User: The target is a SWIM-type domain-containing protein from Lignipirellula cremea: MKQDKQAKEGWVHQVASNLEPTLRKLRFRKSGKTKFKRTLNGCECRYLISIRHPRYSTDQHQLYINPCIHVFYQELEEAHCKLVGKPFNRDFPTLGGSLGLYKEGGNSEEWPIDSRESATALIGHLEEDISMVAMPFWEALATRSKMLEAIEGGQKWAKRSDSWKYVHVILIYVERGIDNAMQFVAENPKKFREFSEETLKYKLLNLQAFKDKI

The starting design is a 64-residue minibinder: MSVRKMKERLAYLKANGKSGNYLDDFEELEKEYRRLFKSPEATWEELSEAVKKLIEFYEVAIKN

Computed backbone of the complex, before any changes:
């Protein structure tokens, strides 16, 4: 049990270590054993590797990894957490998730690892995904204005982050004011059913202290 | 979408008479992307532009 877990952790650390030169070329720095980050235009961009250990006898593989991409803008995420009434946790993205969500198919994607050799074999695929998927993702979202533009551009991928609708309305409030934010809410009643319009207006106005900082 | 999958899609279109020289032109853009990806001097902006050119070319090509 310990030896199997330690060996599997070594495989994932090898994946991270083999990706590090590519991520450093892109100005990312390692912030943990399987986590990398950089600041781009005031947003923290992240690449990280999540691990899933199979629990079922029907699983064909020893380990799965799930590369994830994030943008994190602290003041905006704090405002989001305040709006919905949840505790702030910087480990969650402002927008982001499994890298596979941002491909054409739009599904969470896992990569199997069964050995050191299979971990090494993944590196080329993961590097291409960094260039072809993650870089466009980070560039498209790495400012408030770009986040708002991406969400409003109608692209399905921009709405695949769990927080997207609240991030959207907060950005409208910040960029265009309370009247525009409430017009958006009124035009989209199904998206905000958990709050009355009066309650949501009050919650947005309580974010006024964050407005200039966002 | 991966570069490999884009190339497979363009090859399919070519085999069905729909995409003239688009595969060849895409492969020239891919050469520049690969060169920049391997280059230690390439900037984020240069690599990003190469990626955008691949994606935009592909999107135009599949509409024809």
């Amino acid at each position: 049990m310990k030896q199997d877990k330690q060996a599997k952790e070594g495989w994932v650390h090898q994946v991270a270590s083999n990706l590090e030169p590519t991520l450093r070329k892109l100005r990312f720095r390692k912030s943990g054993k399987t986590k990398f980050k950089r600041t781009l235009n005031g947003c923290e961009c992240r690449y990280l590797i999540s691990i899933r250990h199979p629990r079922y006898s029907t699983d064909q593989h020893q380990l799965y990894i799930n590369p994830c991409i994030h943008v994190f803008y602290q003041e905006l995420e704090e405002a989001h957490c305040k709006l919905v009434g949840k505790p702030f946790n910087r480990d969650f993205p402002t927008l982001g998730g499994s890298l596979g969500l941002y491909k054409e198919g739009g599904n969470s994607e896992e990569w199997p690892i069964d050995s050191r050799e299979s971990a090494t074999a993944l590196i080329g695929h993961l590097e291409e995904d960094i260039s072809m998927v993650a870089m466009p993702f980070w560039e498209a979202l790495a400012t408030r204005s770009k986040m708002l533009e991406a969400i409003e551009g109608g692209q399905k991928w921009a709405k695949r982050s769990d927080s997207w609708k609240y991030v959207h309305v907060i950005l409208i409030y910040v960029e265009r004011g309370i009247d525009n934010a409430m017009q958006f809410v009124a035009e989209n009643p199904k998206k905000f059913r958990e709050f009355s319009e009066e309650t949501l207006k009050y919650k947005l106005l309580n974010l006024q202290a964050f407005k200039d900082k966002i | 979408m991966s570069v490999r999958k884009m190339k497979e899609r363009l090859a399919y279109l070519k085999a069905n008479g729909k995409s003239g020289n688009y595969l060849d032109d895409f492969e020239e853009l891919e050469k520049e992307y690969r060169r920049l990806f391997k280059s230690p001097e390439a900037t984020w902006e240069e690599l990003s532009e190469a990626v955008k050119k691949l994606i935009e070319f592909y999107e135009v090509a599949i509409k024809n």

How does it sit on the target?

Model: The structures, and every verdict on whether an edit helps binding, are computed rather than measured. The binder's third helix lays W44 against target L26, F28, L40, M135 and W138, with L47, V51 and L54 following along target S131, M132 and M135. The end of its second helix and the next loop make backbone hydrogen bonds to target K25. From its first helix, V3 and M6 reach target M132.

User: What about K to E at position 38 with V to A at position 51?

Model: K38 only grazes target K25, while V51 rests on target S131 and M132. The mutant is predicted to bind worse and has no reliable pose. Lost packing or the reversed charge could be responsible.

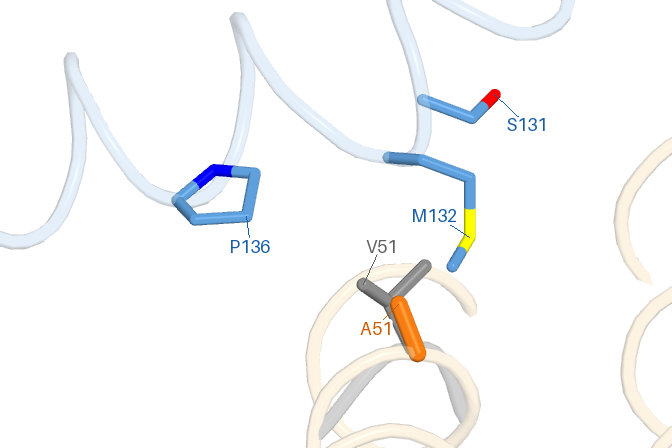
V to A at position 51, overlaid on the earlier pose, with the old side chain gray, the new one orange, and target S131, M132 and P136 blue. Here and below, any dashes link polar atoms that lie close in one sampled model; the text goes by what most predictions agree on, which may be fewer bonds.

User: And R to F at position 34 with L to Y at position 36?

Model: R34 forms a salt bridge with target E128, and the L36 backbone bonds to target K25. The pair is predicted to destabilize the complex. Its placement is uncertain, though losing the bridge may contribute.

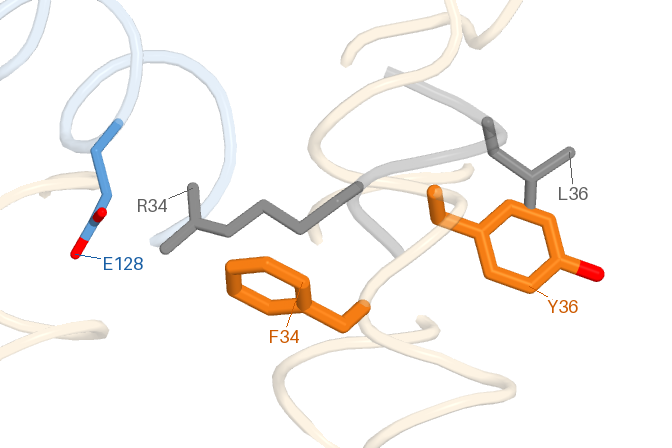
R to F at position 34 and L to Y at position 36, overlaid on the earlier pose near target E128.

User: What does W to H at position 44 do?

Model: W44 covers the target's hydrophobic patch around L26 and M135. The modelled interaction gets weaker, and no dependable pose emerges. Histidine is probably too small and polar for that surface.

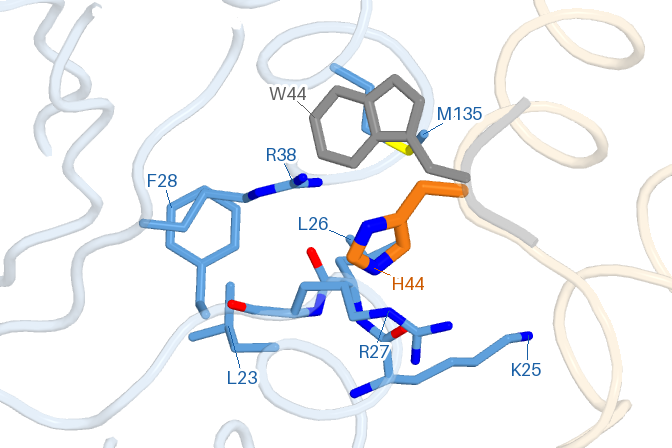
W to H at position 44, overlaid on the earlier pose near target L26, F28 and M135.

User: A to R at position 42?

Model: A42, in a binder loop, brushes target K25. This is a predicted loss. The pose is unresolved, but arginine may put an unwelcome positive charge beside that lysine.

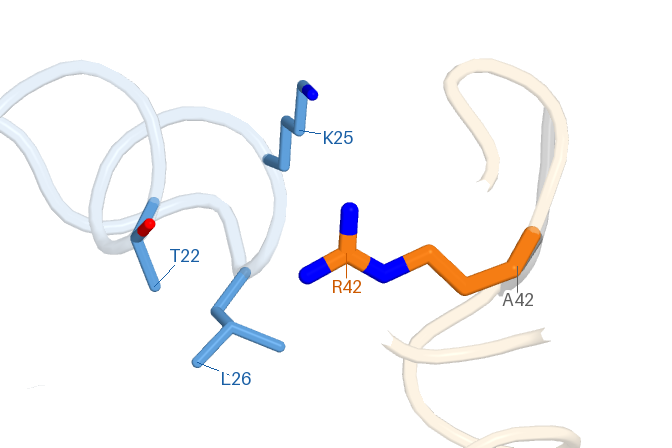
A to R at position 42, with target T22, K25 and L26.

User: How about K to E at position 52 with I to L at position 55?

Model: K52 pairs with target E139, and I55 skims target M132 and P136. Predicted binding is about the same, so neither edit is kept. L55 rests on M132, E52 has no steady partner, and binder S48 loses its hydrogen bond to E139. Those polar links may be dispensable, unless the leucine compensates.

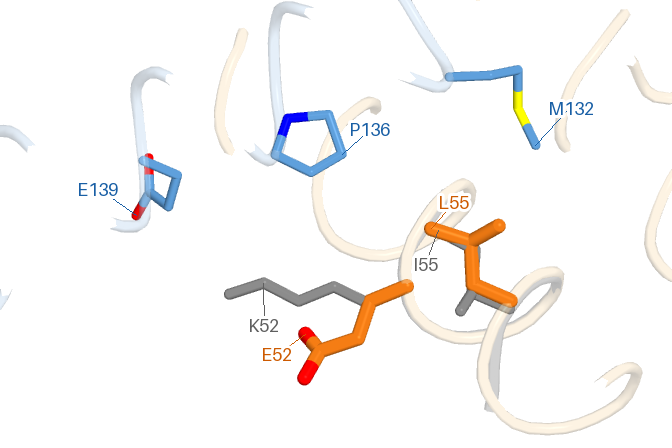
K to E at position 52 and I to L at position 55, with target M132, P136 and E139.

User: L to P at position 54?

Model: L54 leans on target M132. The mutant is predicted to bind worse and cannot be placed confidently. Proline lacks a backbone amide hydrogen and probably disrupts the binder's third helix.

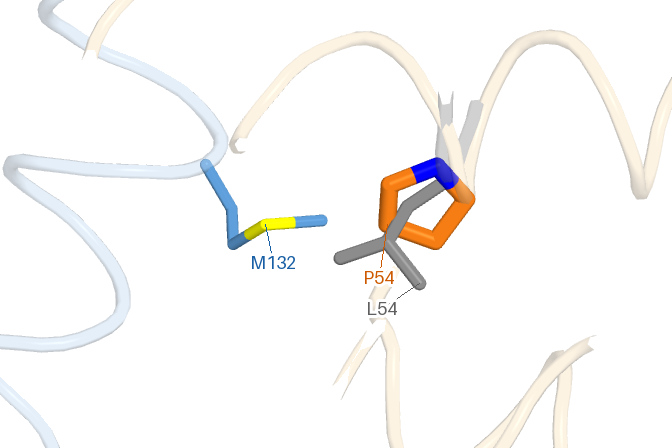
L to P at position 54, overlaid on the earlier pose near target M132.

User: And L to E at position 47?

Model: L47 lies against target M135. The edit is predicted to destabilize the complex, leaving the pose uncertain. Burying a charge against methionine is likely costly.

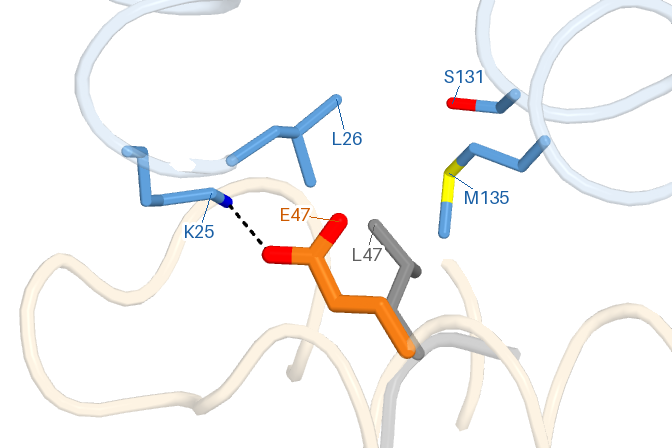
L to E at position 47, with target L26, S131 and M135.

User: F to L at position 37?

Model: F37 contacts target T22, E127 and S131, and its backbone bonds to target K25. The result is a large predicted gain, and this mutant becomes the working design. L37 keeps the backbone bond and the E127 contact, while binder M1 and K52 lose their links to target E104 and E139. The contacts don't explain the gain, though leucine may fit more easily than a rigid ring.

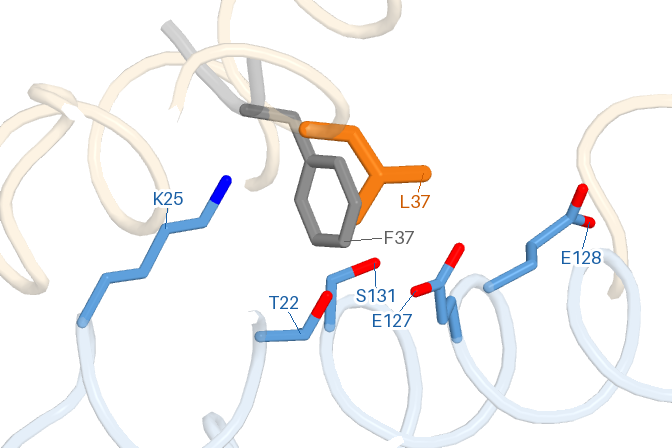
F to L at position 37, with target T22, K25, E127 and S131.

User: What about K to H at position 38?

Model: K38 makes only glancing contact with target K25. The modelled interaction gets stronger, and the edit is kept. H38 just brushes target K25 and E127, so the benefit may come from removing a positive charge near K25.

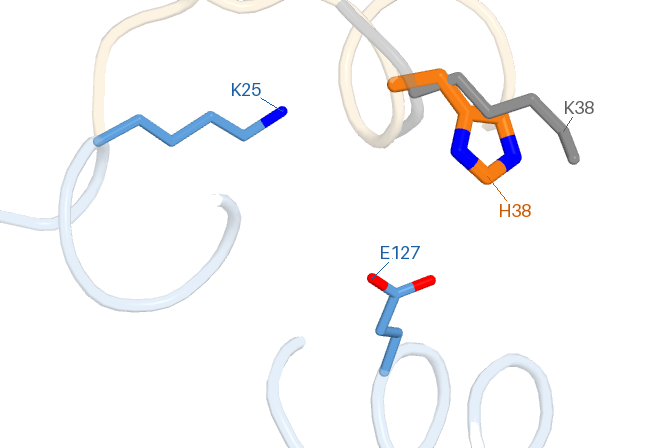
K to H at position 38, with target K25 and E127.

User: V to N at position 3 with L to E at position 37?

Model: V3 sits against target E128 and M132, with a backbone bond to E128, and the L37 backbone holds target K25. This is a large predicted loss, with no trustworthy pose. Both edits remove hydrophobic side chains, and E37 may repel target E127, but their effects can't be separated.

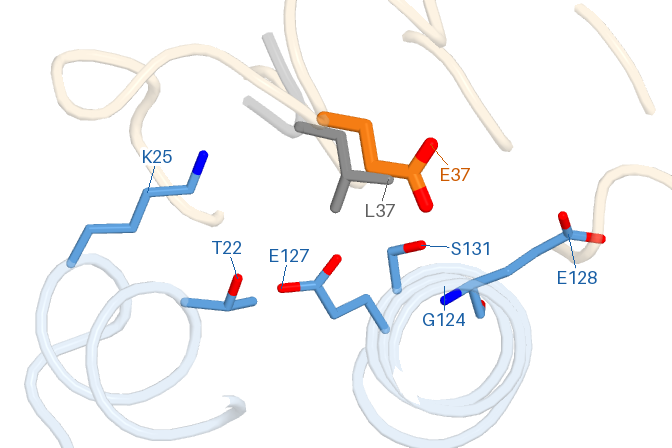
L to E at position 37, overlaid on the earlier pose near target K25, E127 and E128.

User: Y to Q at position 33 with V to T at position 51?

Model: Both old residues contact target S131 and M132, and Y33 also hydrogen-bonds to S131. The pair is predicted to stabilize the complex and joins the working design. Q33 keeps that bond, T51 stays against M132, and binder R34 gains packing against target E128. Less bulk at position 33 may let the helices settle, though neither edit alone can be credited.

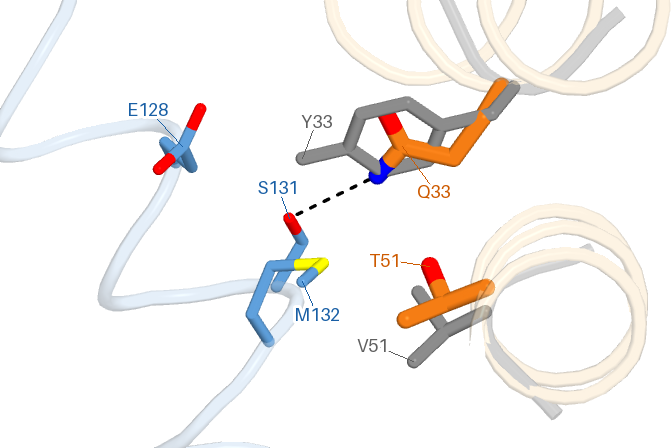
Y to Q at position 33 and V to T at position 51, with target E128, S131 and M132.

User: What does L to V at position 47 do?

Model: L47 now touches target S131 and M135. The mutant is predicted to bind worse. V47 retains only M135, although binder L37 gains contact with S131 and binder H38 bonds to target E127. Valine probably lacks the reach to fill this spot.

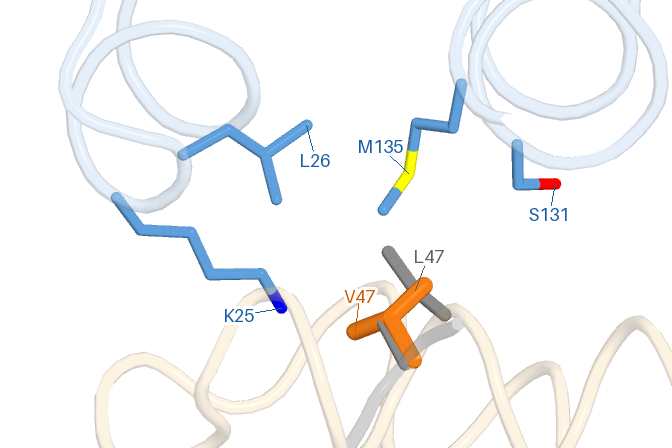
L to V at position 47, with target L26, S131 and M135.

User: W to I at position 44?

Model: In the working design, W44 spans the hydrophobic patch and also hydrogen-bonds to target E139. The modelled interaction gets much weaker, with no reliable placement. Hydrophobicity alone apparently cannot replace the broad indole ring.

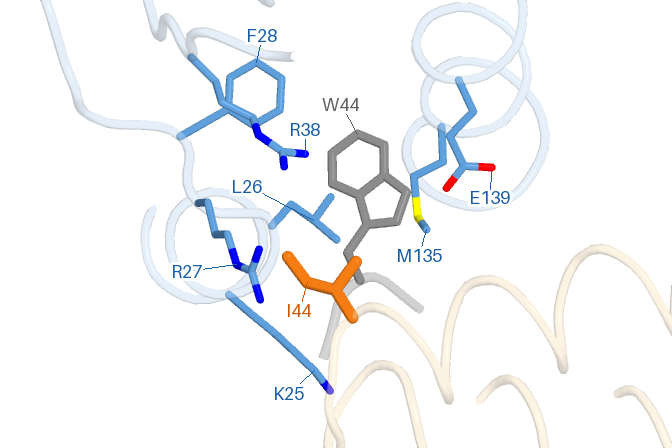
W to I at position 44, with target L26, F28, M135 and E139.

User: And W to Y at position 44?

Model: The same patch and hydrogen bond are involved. This mutant is predicted to bind far worse, and its pose is uncertain. Tyrosine is aromatic and can donate a hydrogen bond, but its single ring probably covers too little.

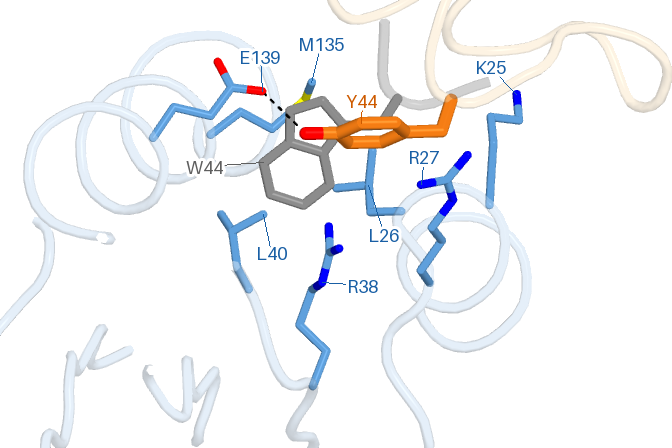
W to Y at position 44, with target L26, L40, M135 and E139.

User: What if A to V at position 42 accompanies W to Y at position 44?

Model: A42 grazes target K25, near the patch under W44. Against the working design, this is a large predicted loss. V42 presses on K25, and Y44 keeps target L26, M135 and E139 but misses F28, L40 and W138. Binder L47 and L54 gain contacts, while L36 loses its bond to K25. Incomplete coverage of the patch again seems the likely problem.

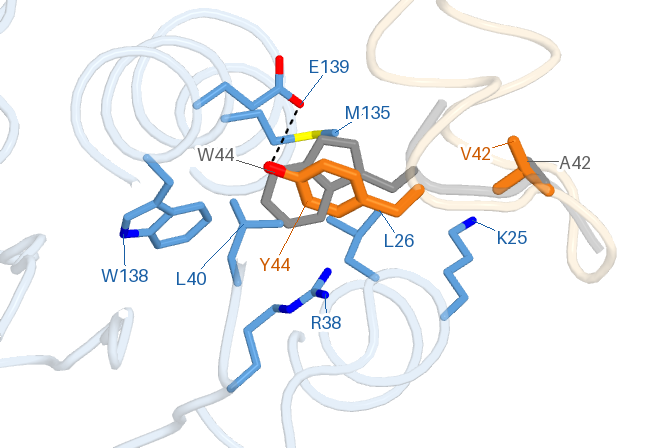
A to V at position 42 and W to Y at position 44, with target K25, L26, M135 and E139.

User: I to V at position 55?

Model: I55 now rests on target M132. Predicted binding is essentially unchanged, and the working design keeps isoleucine. V55 makes the same contact, so the extra carbon seems unimportant.

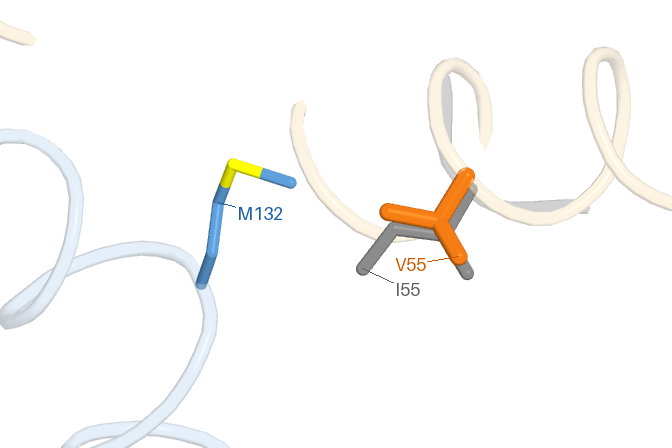
I to V at position 55, with target M132.

User: How about L to Y at position 36 alone?

Model: L36 meets target K25 through its backbone. The edit is predicted to destabilize the complex. Y36 preserves that hydrogen bond, so the contacts offer no explanation.

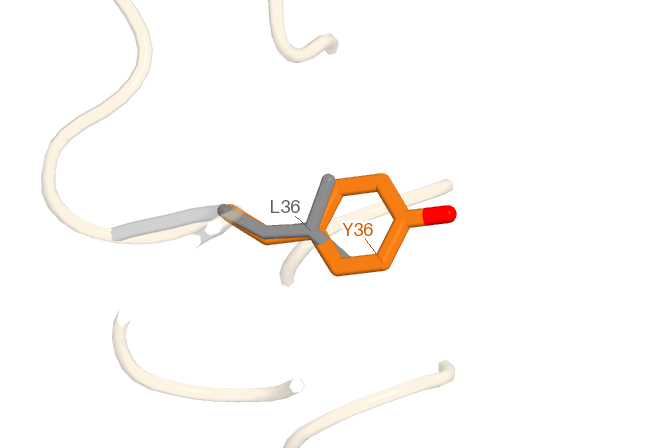
L to Y at position 36, with no target residue close enough to draw.

User: T to L at position 51?

Model: T51 sits against target M132. The mutant is predicted to bind far worse, with no dependable pose. Leucine may be too large for a space that accepts valine or threonine.

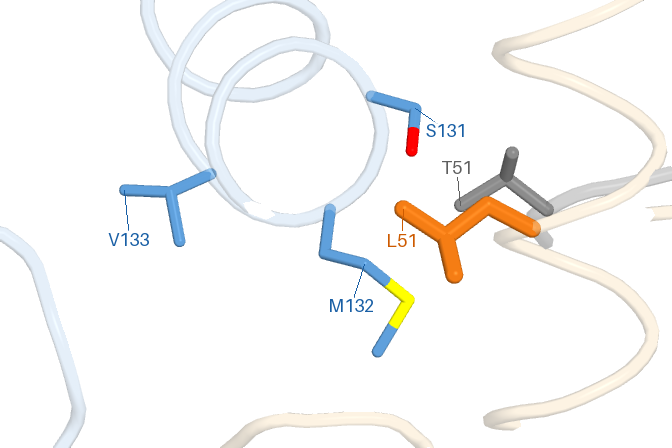
T to L at position 51, overlaid on the earlier pose near target S131, M132 and V133.

User: Which design comes out best overall?

Model: The best is the current working design: MSVRKMKERLAYLKANGKSGNYLDDFEELEKEQRRLLHSPEATWEELSEATKKLIEFYEVAIKN

It carries F to L at position 37, K to H at position 38, Y to Q at position 33 and V to T at position 51. It is predicted to bind far better than the start, with a confidently modelled interface.

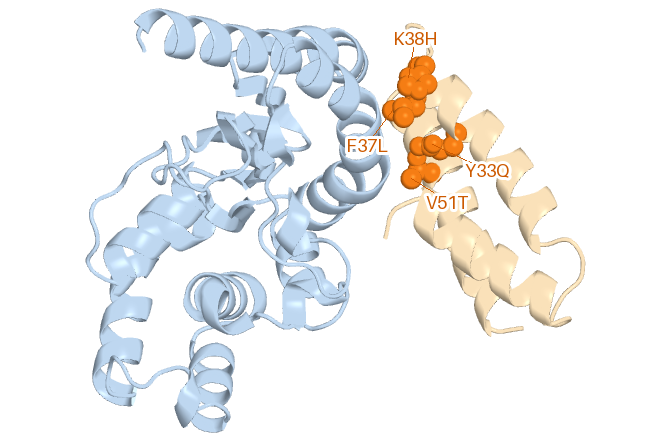
The final complex, with the target pale blue, the binder pale orange and the side chains that differ from the start as orange spheres.

User: What does this target want from a binder?

Model: The predictions favor tryptophan at binder position 44, covering target L26, F28, L40, M135 and W138. Histidine, isoleucine and tyrosine all fall short there. They favor leucine at 47 against target M135, leucine at 37 beside target E127, and histidine over lysine at 38. Near target S131 and M132, they favor glutamine at 33 together with a compact threonine at 51.

The favored model also holds target K25 through the backbones of binder L36, L37 and S39, target E128 through binder V3 and R34, and target M132 through binder V3, M6 and I55. Binder S48 and K52 both reach target E139 in that model, though positions 52 and 55 appear tolerant.

The predictions argue against glutamate or a shorter side chain at 47, arginine at 42, tyrosine at 36, leucine's extra bulk at 51 and proline at 54.